How does a protein grip a surface where oily and charged side chains sit side by side? Burying leucines and aromatic rings is rewarding, but a charge stripped of its water needs a partner in exchange. That is the problem posed by this largely helical site on a bacterial toxin of the type II toxin-antitoxin RelE/ParE family.

The target: MPKLEFTNAALRDYKKLASAMIDRINRSIDGLETNPLPPGHRKFTAEETLYRVRVGDYRIIYDYHDGSDTLTVTRIRHRREVYR

The starting binder, a nanobody: QVQLVESGGGLVQAGGSLRLSCAASGSFSRFALVGWYRQAPGKQRDFLAVISSSGNTVYADSVKGRFTISRDNAKNTAYLQMNSLKVEDTAVYYCAAMRRGSSPGTYWGQGTQVTVSS

The predicted pose of the binder on its target:
């Protein structure tokens, strides 16, 4: 079970989260510790180590390498911001 | 079952300081994130600060430079040092923690009242 880490950018994204979404987003992030590649995950980049999952109008972007002891949440972004 | 208990709230004059504590009961598992929020009457709960298990911190702009979040991982306790308090800081203050391991989830304290008088 990989150790859960957060980048500074992901921590900054928390201050923008709608208060109603905090519990749902945290529950989804916690689920990644037990299943890093859940149903509905998608590759975020051409490289296989950066992934995303959707929670309502938000996307959780994370870095996970197979066999790694670490899963790193890099961003938690509203879907309107993700194309950047 | 994990519970969070805030302490350190109270009445303080503007310009004063308070230090809030947030202690976990139950399991000794490490917090992945610990944060502080506040809610004034009739308003939504506002983000104030968050600290990760690695010690990285982020603050809301309204409190940056006045408030400092810290954590003592050995005691599973987080703190919010509040300096230069203003009347608009009056609210109920909540800690929240994202706990991992055998009892995962987001845990919220019951809140502690902070009242800043002019």
């Amino acid at each position: 079970m990989p150790k859960l880490e957060f980048t500074n950018a992901a921590l900054r994204d928390y201050k923008k989260l709608a208060s109603a979404m905090i519990d749902r987003i945290n529950r989804s992030i916690d689920g990644l510790e037990t299943n890093p590649l859940p149903p509905g995950h998608r590759k975020f980049t051409a490289e296989e180590t950066l992934y995303r999952v959707r929670v309502g109008d938000y996307r959780i972007i994370y870095d996970y390498h197979d066999g790694s002891d670490t899963l790193t949440v890099t961003r938690i972004r509203h879907r309107r911001e993700v194309y950047r | 079952q994990v519970q969070l208990v805030e302490s350190g709230g109270g009445l303080v004059q503007a310009g004063g300081s308070l230090r809030l504590s947030c202690a976990a009961s139950g399991s000794f598992s490490r917090f992945a994130l610990v944060g502080w929020y506040r809610q004034a009457p009739g308003k939504q709960r506002d983000f104030l600060a968050v600290i990760s298990s690695s010690g990285n911190t982020v603050y809301a702009d309204s409190v940056k430079g006045r408030f400092t979040i810290s954590r003592d991982n050995a005691k599973n306790t987080a703190y919010l040092q509040m300096n230069s308090l203003k009347v608009e800081d009056t609210a109920v203050y909540y800690c929240a923690a994202m706990r991992r391991g055998s009892s995962p989830g987001t845990y919220w304290g019951q809140g502690t009242q902070v009242t800043v008088s002019s």

Numbering runs sequentially along each chain and follows no antibody scheme. Every structure and outcome here is a computer model's presumably reasonable guess, and none has been measured.

At the start, the binder's CDR1 and CDR2 loops meet target F6, L11 and Y14, its framework reaches K15 and I22, and CDR3 lies along N26, I29, D30 and E33. Each trial makes one substitution in the baseline, the leading design at that point.

## Trial 1: Y59V

What happens when the binder's Y59, in CDR2, shrinks to valine?

Prediction: Y59V is expected to help, and becomes the baseline. The tyrosine's backbone hydrogen-bonds to target K15, which the valine only grazes. Binder F47 gains contact with target Y14, while binder S54 loses its hydrogen bond to target E5. The benefit may come from a shift in how the nanobody sits, though these contacts do not settle it.

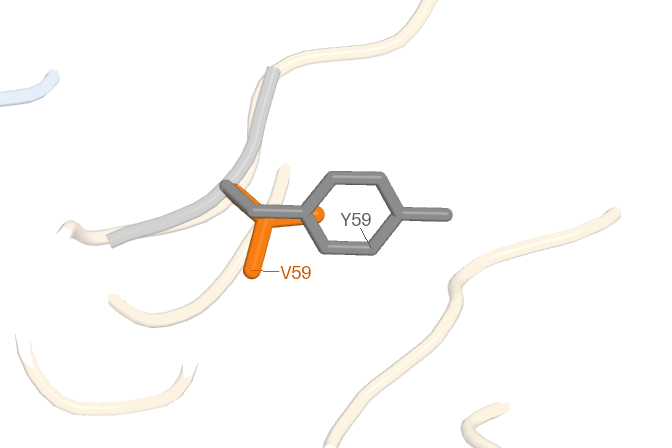
Y59V, with the old side chain gray, the new one orange, and no target residue (blue in the close-ups) near enough to draw. Throughout, dashed lines are the polar contacts of just the one model drawn; only those that persist from model to model count as bonds in the text.

## Trial 2: P104Y

How does tyrosine fare in place of the CDR3 proline at 104?

Prediction: P104Y is predicted to boost binding, and is carried forward. The proline only brushes target R27 and D30. The tyrosine hydrogen-bonds to D30 through its backbone, and binder S102 also bonds to D30. Proline restricts the backbone and has no amide hydrogen to donate, so removing it may let the loop settle around the aspartate.

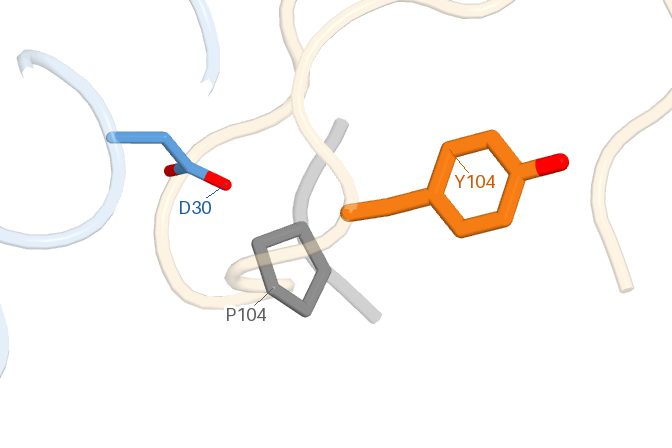
P104Y beside target D30.

## Trial 3: L33S

What does serine do at the binder's position 33, in CDR1?

Prediction: L33S brings a large predicted loss. The leucine rests against the rings of target F6 and Y14, whereas serine hardly reaches F6 and loses Y14. A small polar side chain probably leaves this hydrophobic patch poorly filled.

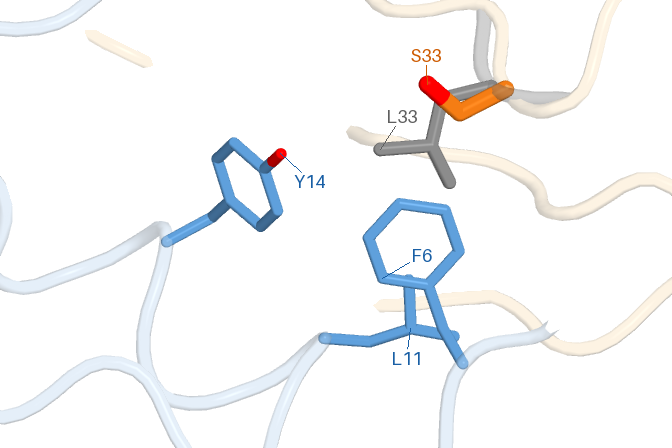
L33S with target F6, L11 and Y14.

## Trial 4: N56Q

Does lengthening the CDR2 asparagine at 56 by one carbon matter?

Prediction: N56Q scores level with the baseline and is not kept. Asparagine hydrogen-bonds to target N8, while glutamine leans on L11 instead. Binder G101 also gains a backbone bond to target D30. The new contacts may offset the lost one, or the N8 bond may be worth little.

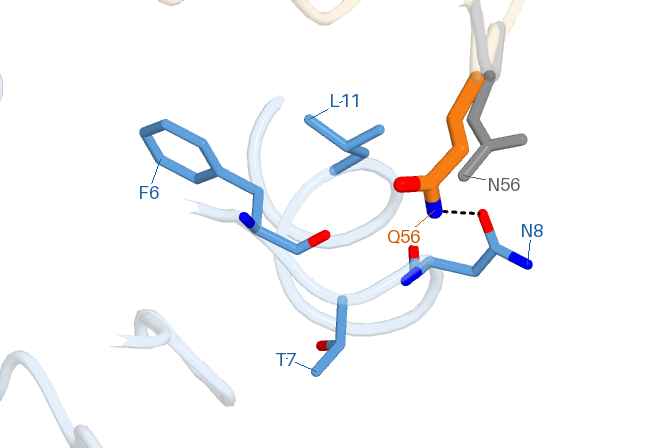
N56Q among target F6, T7, N8 and L11.

## Trial 5: Y104A

What if the new CDR3 tyrosine is cut back to alanine?

Prediction: Y104A makes no appreciable difference to predicted binding, so tyrosine stays. Alanine only skims target R27 and D30, and the backbone bond from 104 to D30 disappears. Neither the ring nor that bond seems essential, which suggests that the gain in trial 2 comes mainly from removing proline.

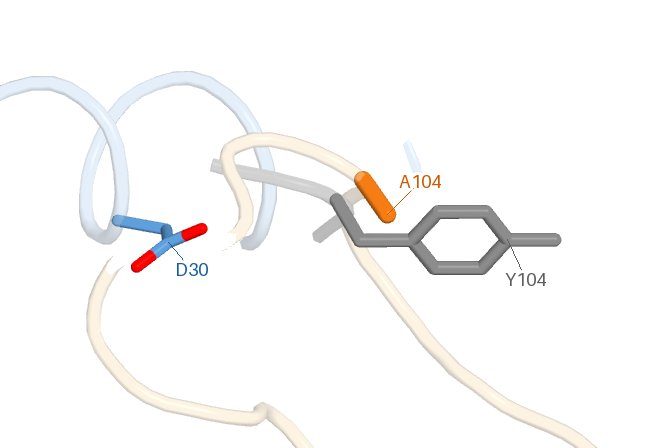
Y104A beside target D30.

## Trial 6: V50I

How does the binder respond to an extra carbon on V50, in CDR2?

Prediction: V50I is a tie by the score, and valine remains. Valine touches target L11, and isoleucine reaches both L11 and Y14. Either branched hydrophobic side chain appears to suit this patch, with no evident reward for the longer reach.

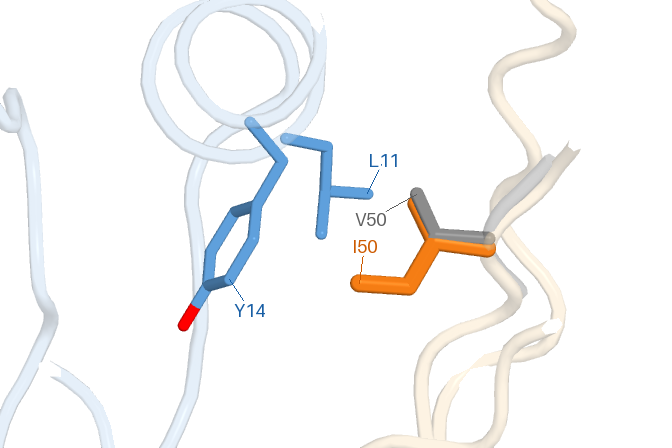
V50I with target L11 and Y14.

## Trial 7: G105N

What follows when the CDR3 glycine at 105 becomes asparagine?

Prediction: G105N is expected to hurt badly. The glycine's backbone hydrogen-bonds to target D30, but the model cannot place the variant with confidence, so its contacts are unknown. Glycine fits tight spaces and adopts backbone angles that other residues resist, and either property could matter here.

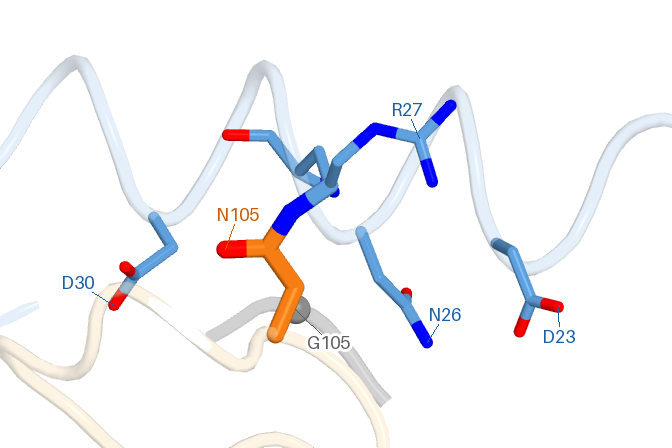
G105N near target D23, N26, R27 and D30.

## Trial 8: S102T

Does it matter whether CDR3 carries serine or threonine at 102?

Prediction: S102T leaves the score essentially unchanged and is set aside. Both residues hydrogen-bond to target D30, and binder M98 picks up a contact with D30 in the variant. There seems to be room for the added methyl group without disturbing the bond.

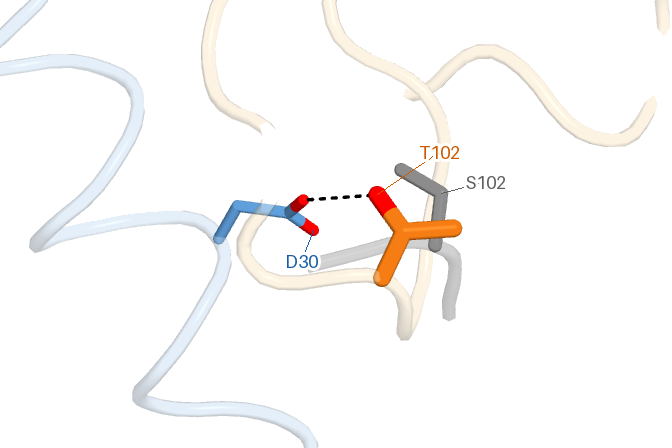
S102T beside target D30.

## Trial 9: V58W

How does tryptophan compare with valine at 58, in CDR2?

Prediction: V58W is predicted to diminish binding. Both residues lie against target L11, R12 and K15, but their surroundings change. The salt bridge to K15 passes from binder D61 to D46, binder S52 leaves L11, and binder G101 trades its backbone bond to target E33 for one to D30. Binder N56 gains a bond to the backbone of target F6. The bulky ring probably nudges the interface into a less favorable arrangement.

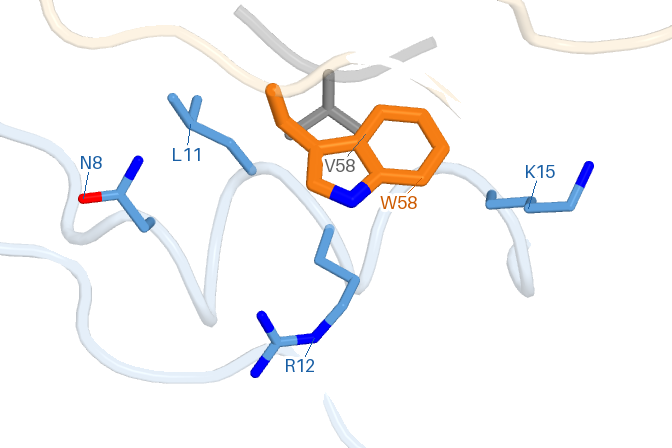
V58W with target N8, L11, R12 and K15.

## Trial 10: G101D

What does an aspartate do in place of G101, in CDR3?

Prediction: G101D scores below the baseline. It preserves the glycine's backbone bond to target E33 and adds a contact with M1, but binder S102 loses its bond to target D30. A negative charge near both D30 and E33 is a likely cause, although losing glycine's flexibility could also contribute.

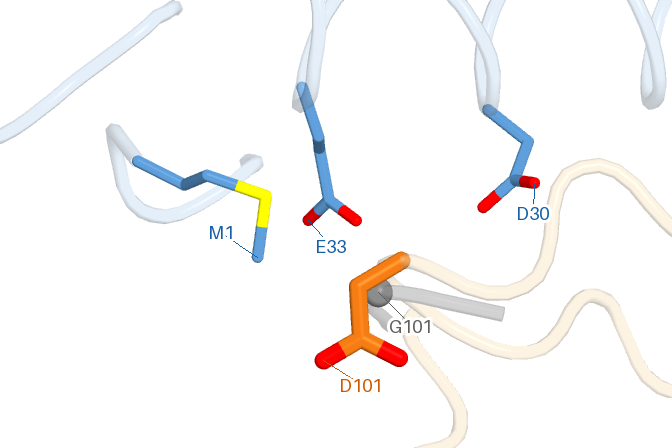
G101D with target M1, D30 and E33.

## Trial 11: G105A

What about alanine at the binder's position 105?

Prediction: G105A is far inferior by the score. The methyl group meets target R27, and the glycine's backbone bond to D30 is gone. Farther away, binder F47, S52 and N56 lose their contacts with target Y14, L11 and N8, respectively. New contacts from binder V50 to Y14 and G101 to D30 evidently do not compensate. Taken with G105N, this suggests that even a small side chain upsets the loop's fit.

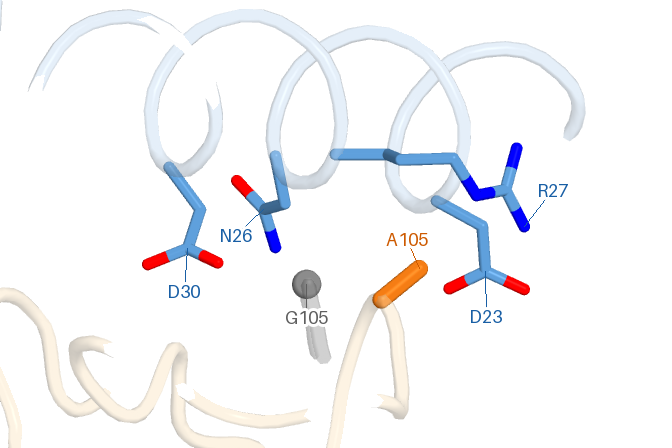
G105A near target D23, N26, R27 and D30.

## Trial 12: V59E

How does a negative charge fare at 59, in CDR2?

Prediction: V59E is expected neither to help nor to hurt, so valine stays. Like valine, glutamate makes only glancing contact with target K15, and no salt bridge forms. Since such different residues do equally well, trial 1 may owe more to losing tyrosine than to gaining valine.

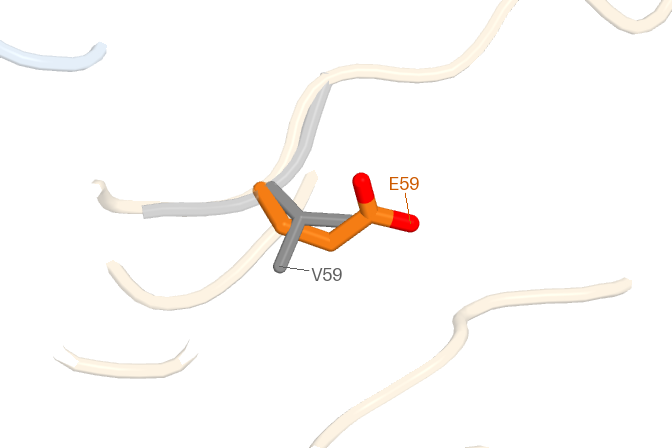
V59E, with no target residue near enough to draw.

## Trial 13: R100F

What happens when phenylalanine replaces the CDR3 arginine at 100?

Prediction: R100F comes out even with the baseline and is not adopted. Arginine lies against target E33, while the ring nestles among P2, K3, L4, I29, D30, L32 and E33. Binder M98 gains contact with L4, and G101 bonds to D30. Elsewhere, binder V50 moves from target L11 to Y14, F47 leaves Y14, and S52 leaves L11. Gains around CDR3 may be cancelled by those losses, so a wider local footprint need not mean a better design.

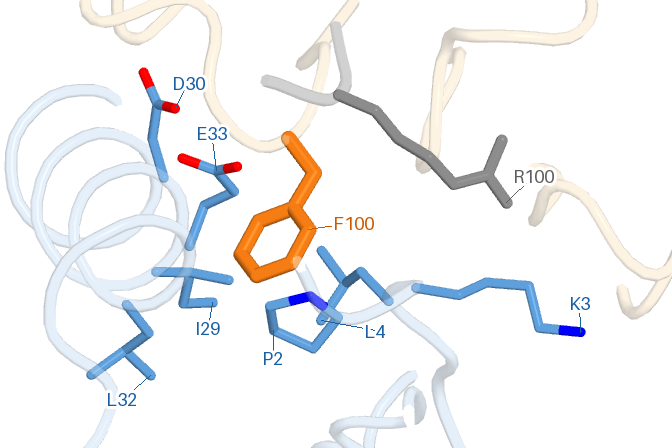
R100F among target P2, K3, L4, I29, D30, L32 and E33.

## Trial 14: S103Y

Does a tyrosine ring at 103, in CDR3, change anything?

Prediction: S103Y is neutral by the score, and serine is retained. The backbone bond to target D30 survives, the ring touches G31, and binder G101 adds its own backbone bond to D30. Position 103 apparently works through its main chain, leaving the side chain some freedom.

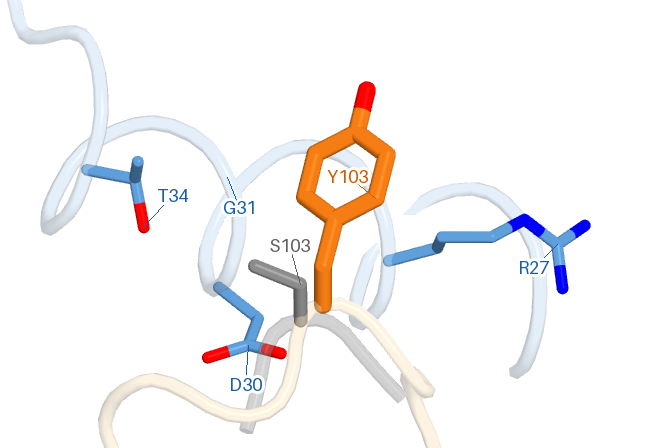
S103Y with target R27, D30, G31 and T34.

## Trial 15: S52F

How does phenylalanine do in place of S52, in CDR2?

Prediction: S52F is predicted to diminish binding sharply. Serine sits against target L11, and the variant yields no reliable binding geometry. A hydrophobic neighbor might seem to invite a ring, but the space is probably too tight for one.

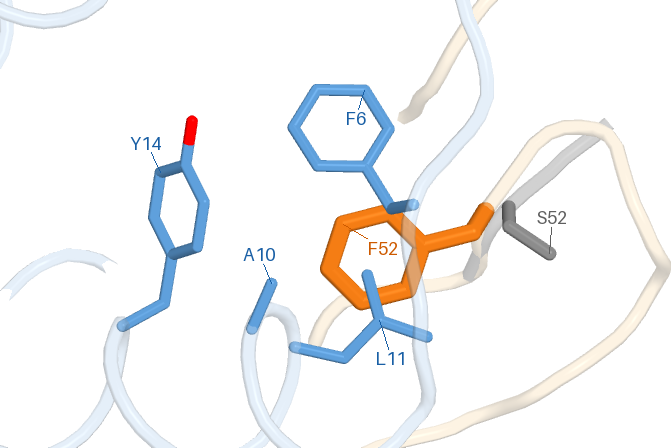
S52F laid onto the earlier design's pose, with target F6, A10, L11 and Y14.

## Trial 16: S52T

And what of threonine at the same binder position?

Prediction: S52T is a predicted loss, though a milder one than S52F. Threonine keeps the contact with target L11 and adds F6, but binder N56 loses its hydrogen bond to target N8. The penalty grows with side-chain size, which points to crowding at 52.

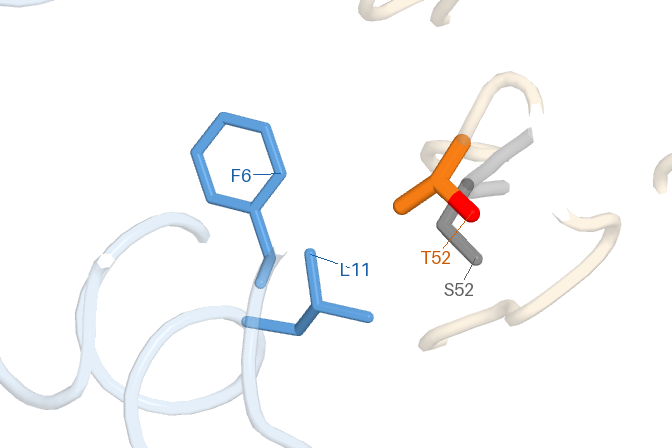
S52T with target F6 and L11.

## Trial 17: N56T

What does threonine do at 56, in CDR2?

Prediction: N56T scores about the same as the baseline, and asparagine stays. Like glutamine, threonine exchanges the bond to target N8 for contact with L11. Binder S52 leaves L11, and M98 gains target D30. The N8 bond looks dispensable, so its loss alone is unlikely to explain the S52T result.

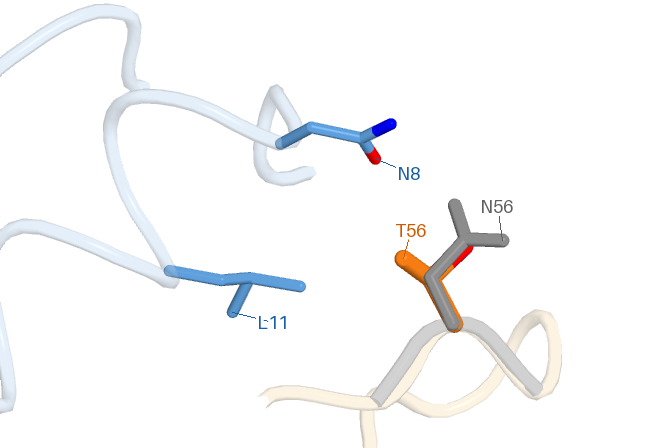
N56T with target N8 and L11.

## Trial 18: R99G

What if the CDR3 arginine at 99 gives way to glycine?

Prediction: R99G is superior by the score and becomes the baseline. Arginine has only marginal contact with target D30, and glycine is similarly slight against L4, D30 and E33. The neighbors change more: binder M98 meets D30, and R100 gives up its contact with E33 and gains a backbone bond to D30. Binder V50 shifts from target L11 to Y14, and S52 leaves L11. Glycine plausibly lets CDR3 wrap more comfortably around the aspartate.

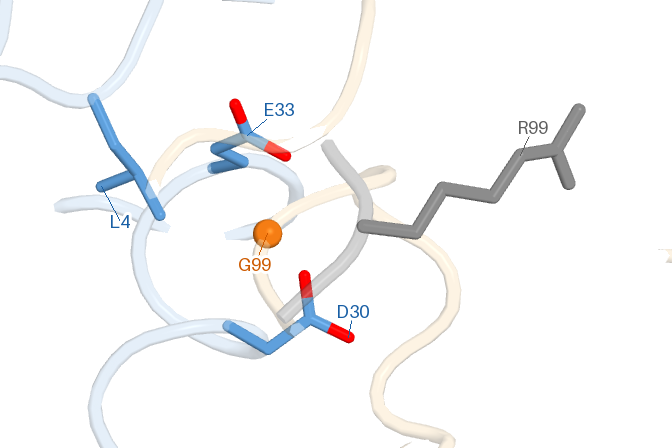
R99G with target L4, D30 and E33.

## Trial 19: L33F

How does an aromatic ring fare at 33, in CDR1?

Prediction: L33F scores far below the baseline. Leucine fits against target F6 and Y14, but with phenylalanine the model finds no trustworthy arrangement of the complex. Since serine also does poorly, this position seems to need the right size and shape as well as hydrophobicity.

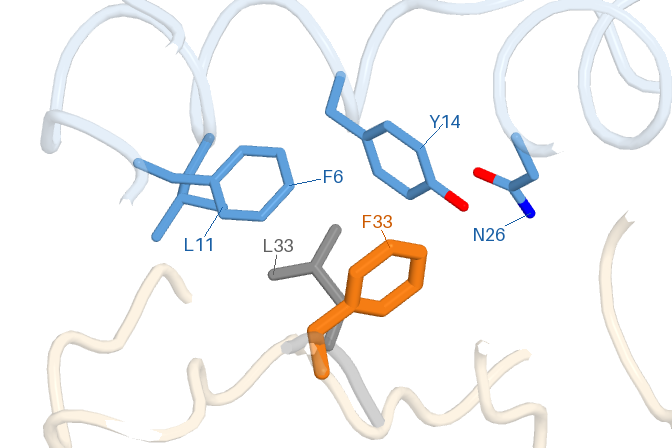
L33F with target F6, L11, Y14 and N26.

## The final design

The best design overall is Y59V+P104Y+R99G, which scores far above the start and has a confidently predicted interface.

Its sequence: QVQLVESGGGLVQAGGSLRLSCAASGSFSRFALVGWYRQAPGKQRDFLAVISSSGNTVVADSVKGRFTISRDNAKNTAYLQMNSLKVEDTAVYYCAAMGRGSSYGTYWGQGTQVTVSS

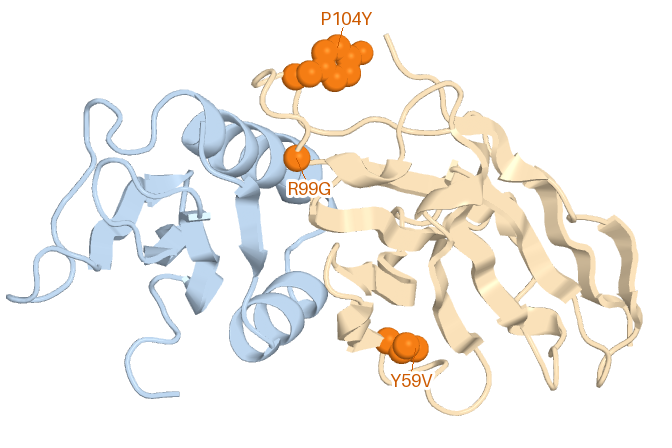
The final complex, with the target pale blue, the binder pale orange, and the side chains changed by Y59V+P104Y+R99G as orange spheres.

## What this target wants

The predictions favor a close hydrophobic fit over target F6, L11 and Y14. Binder L33 covers F6 and Y14, supported at Y14 by F47 and V50, while V58 lies across L11, R12 and K15. The preferred choices are leucine at 33, a small serine at 52, valine at 58, and valine or isoleucine at 50.

They also favor a CDR3 that offers its backbone to target D30. In the final model, binder residues 100 through 105 hydrogen-bond to it through the main chain, and G101 also bonds to E33. Glycine is preferred at 99, 101 and especially 105. Side-chain identity matters less among the residues tried at 100, 102 and 103, and at 56 in CDR2.

Other modelled contacts remain untested by substitution. Binder D61 forms a salt bridge with target K15, Y37 covers I22, A32 touches L4, and M98 lies along N26, I29 and D30. Hydrogen bonds link binder Q44 to target S19, T106 to D23 and N26, and W108 to D23.

The predictions argue against tyrosine at 59, proline at 104, an acid at 101, a side chain at 105, serine at 33, and added bulk at 33, 52 or 58. At this site, they tend to favor removing an awkward residue over adding a new contact.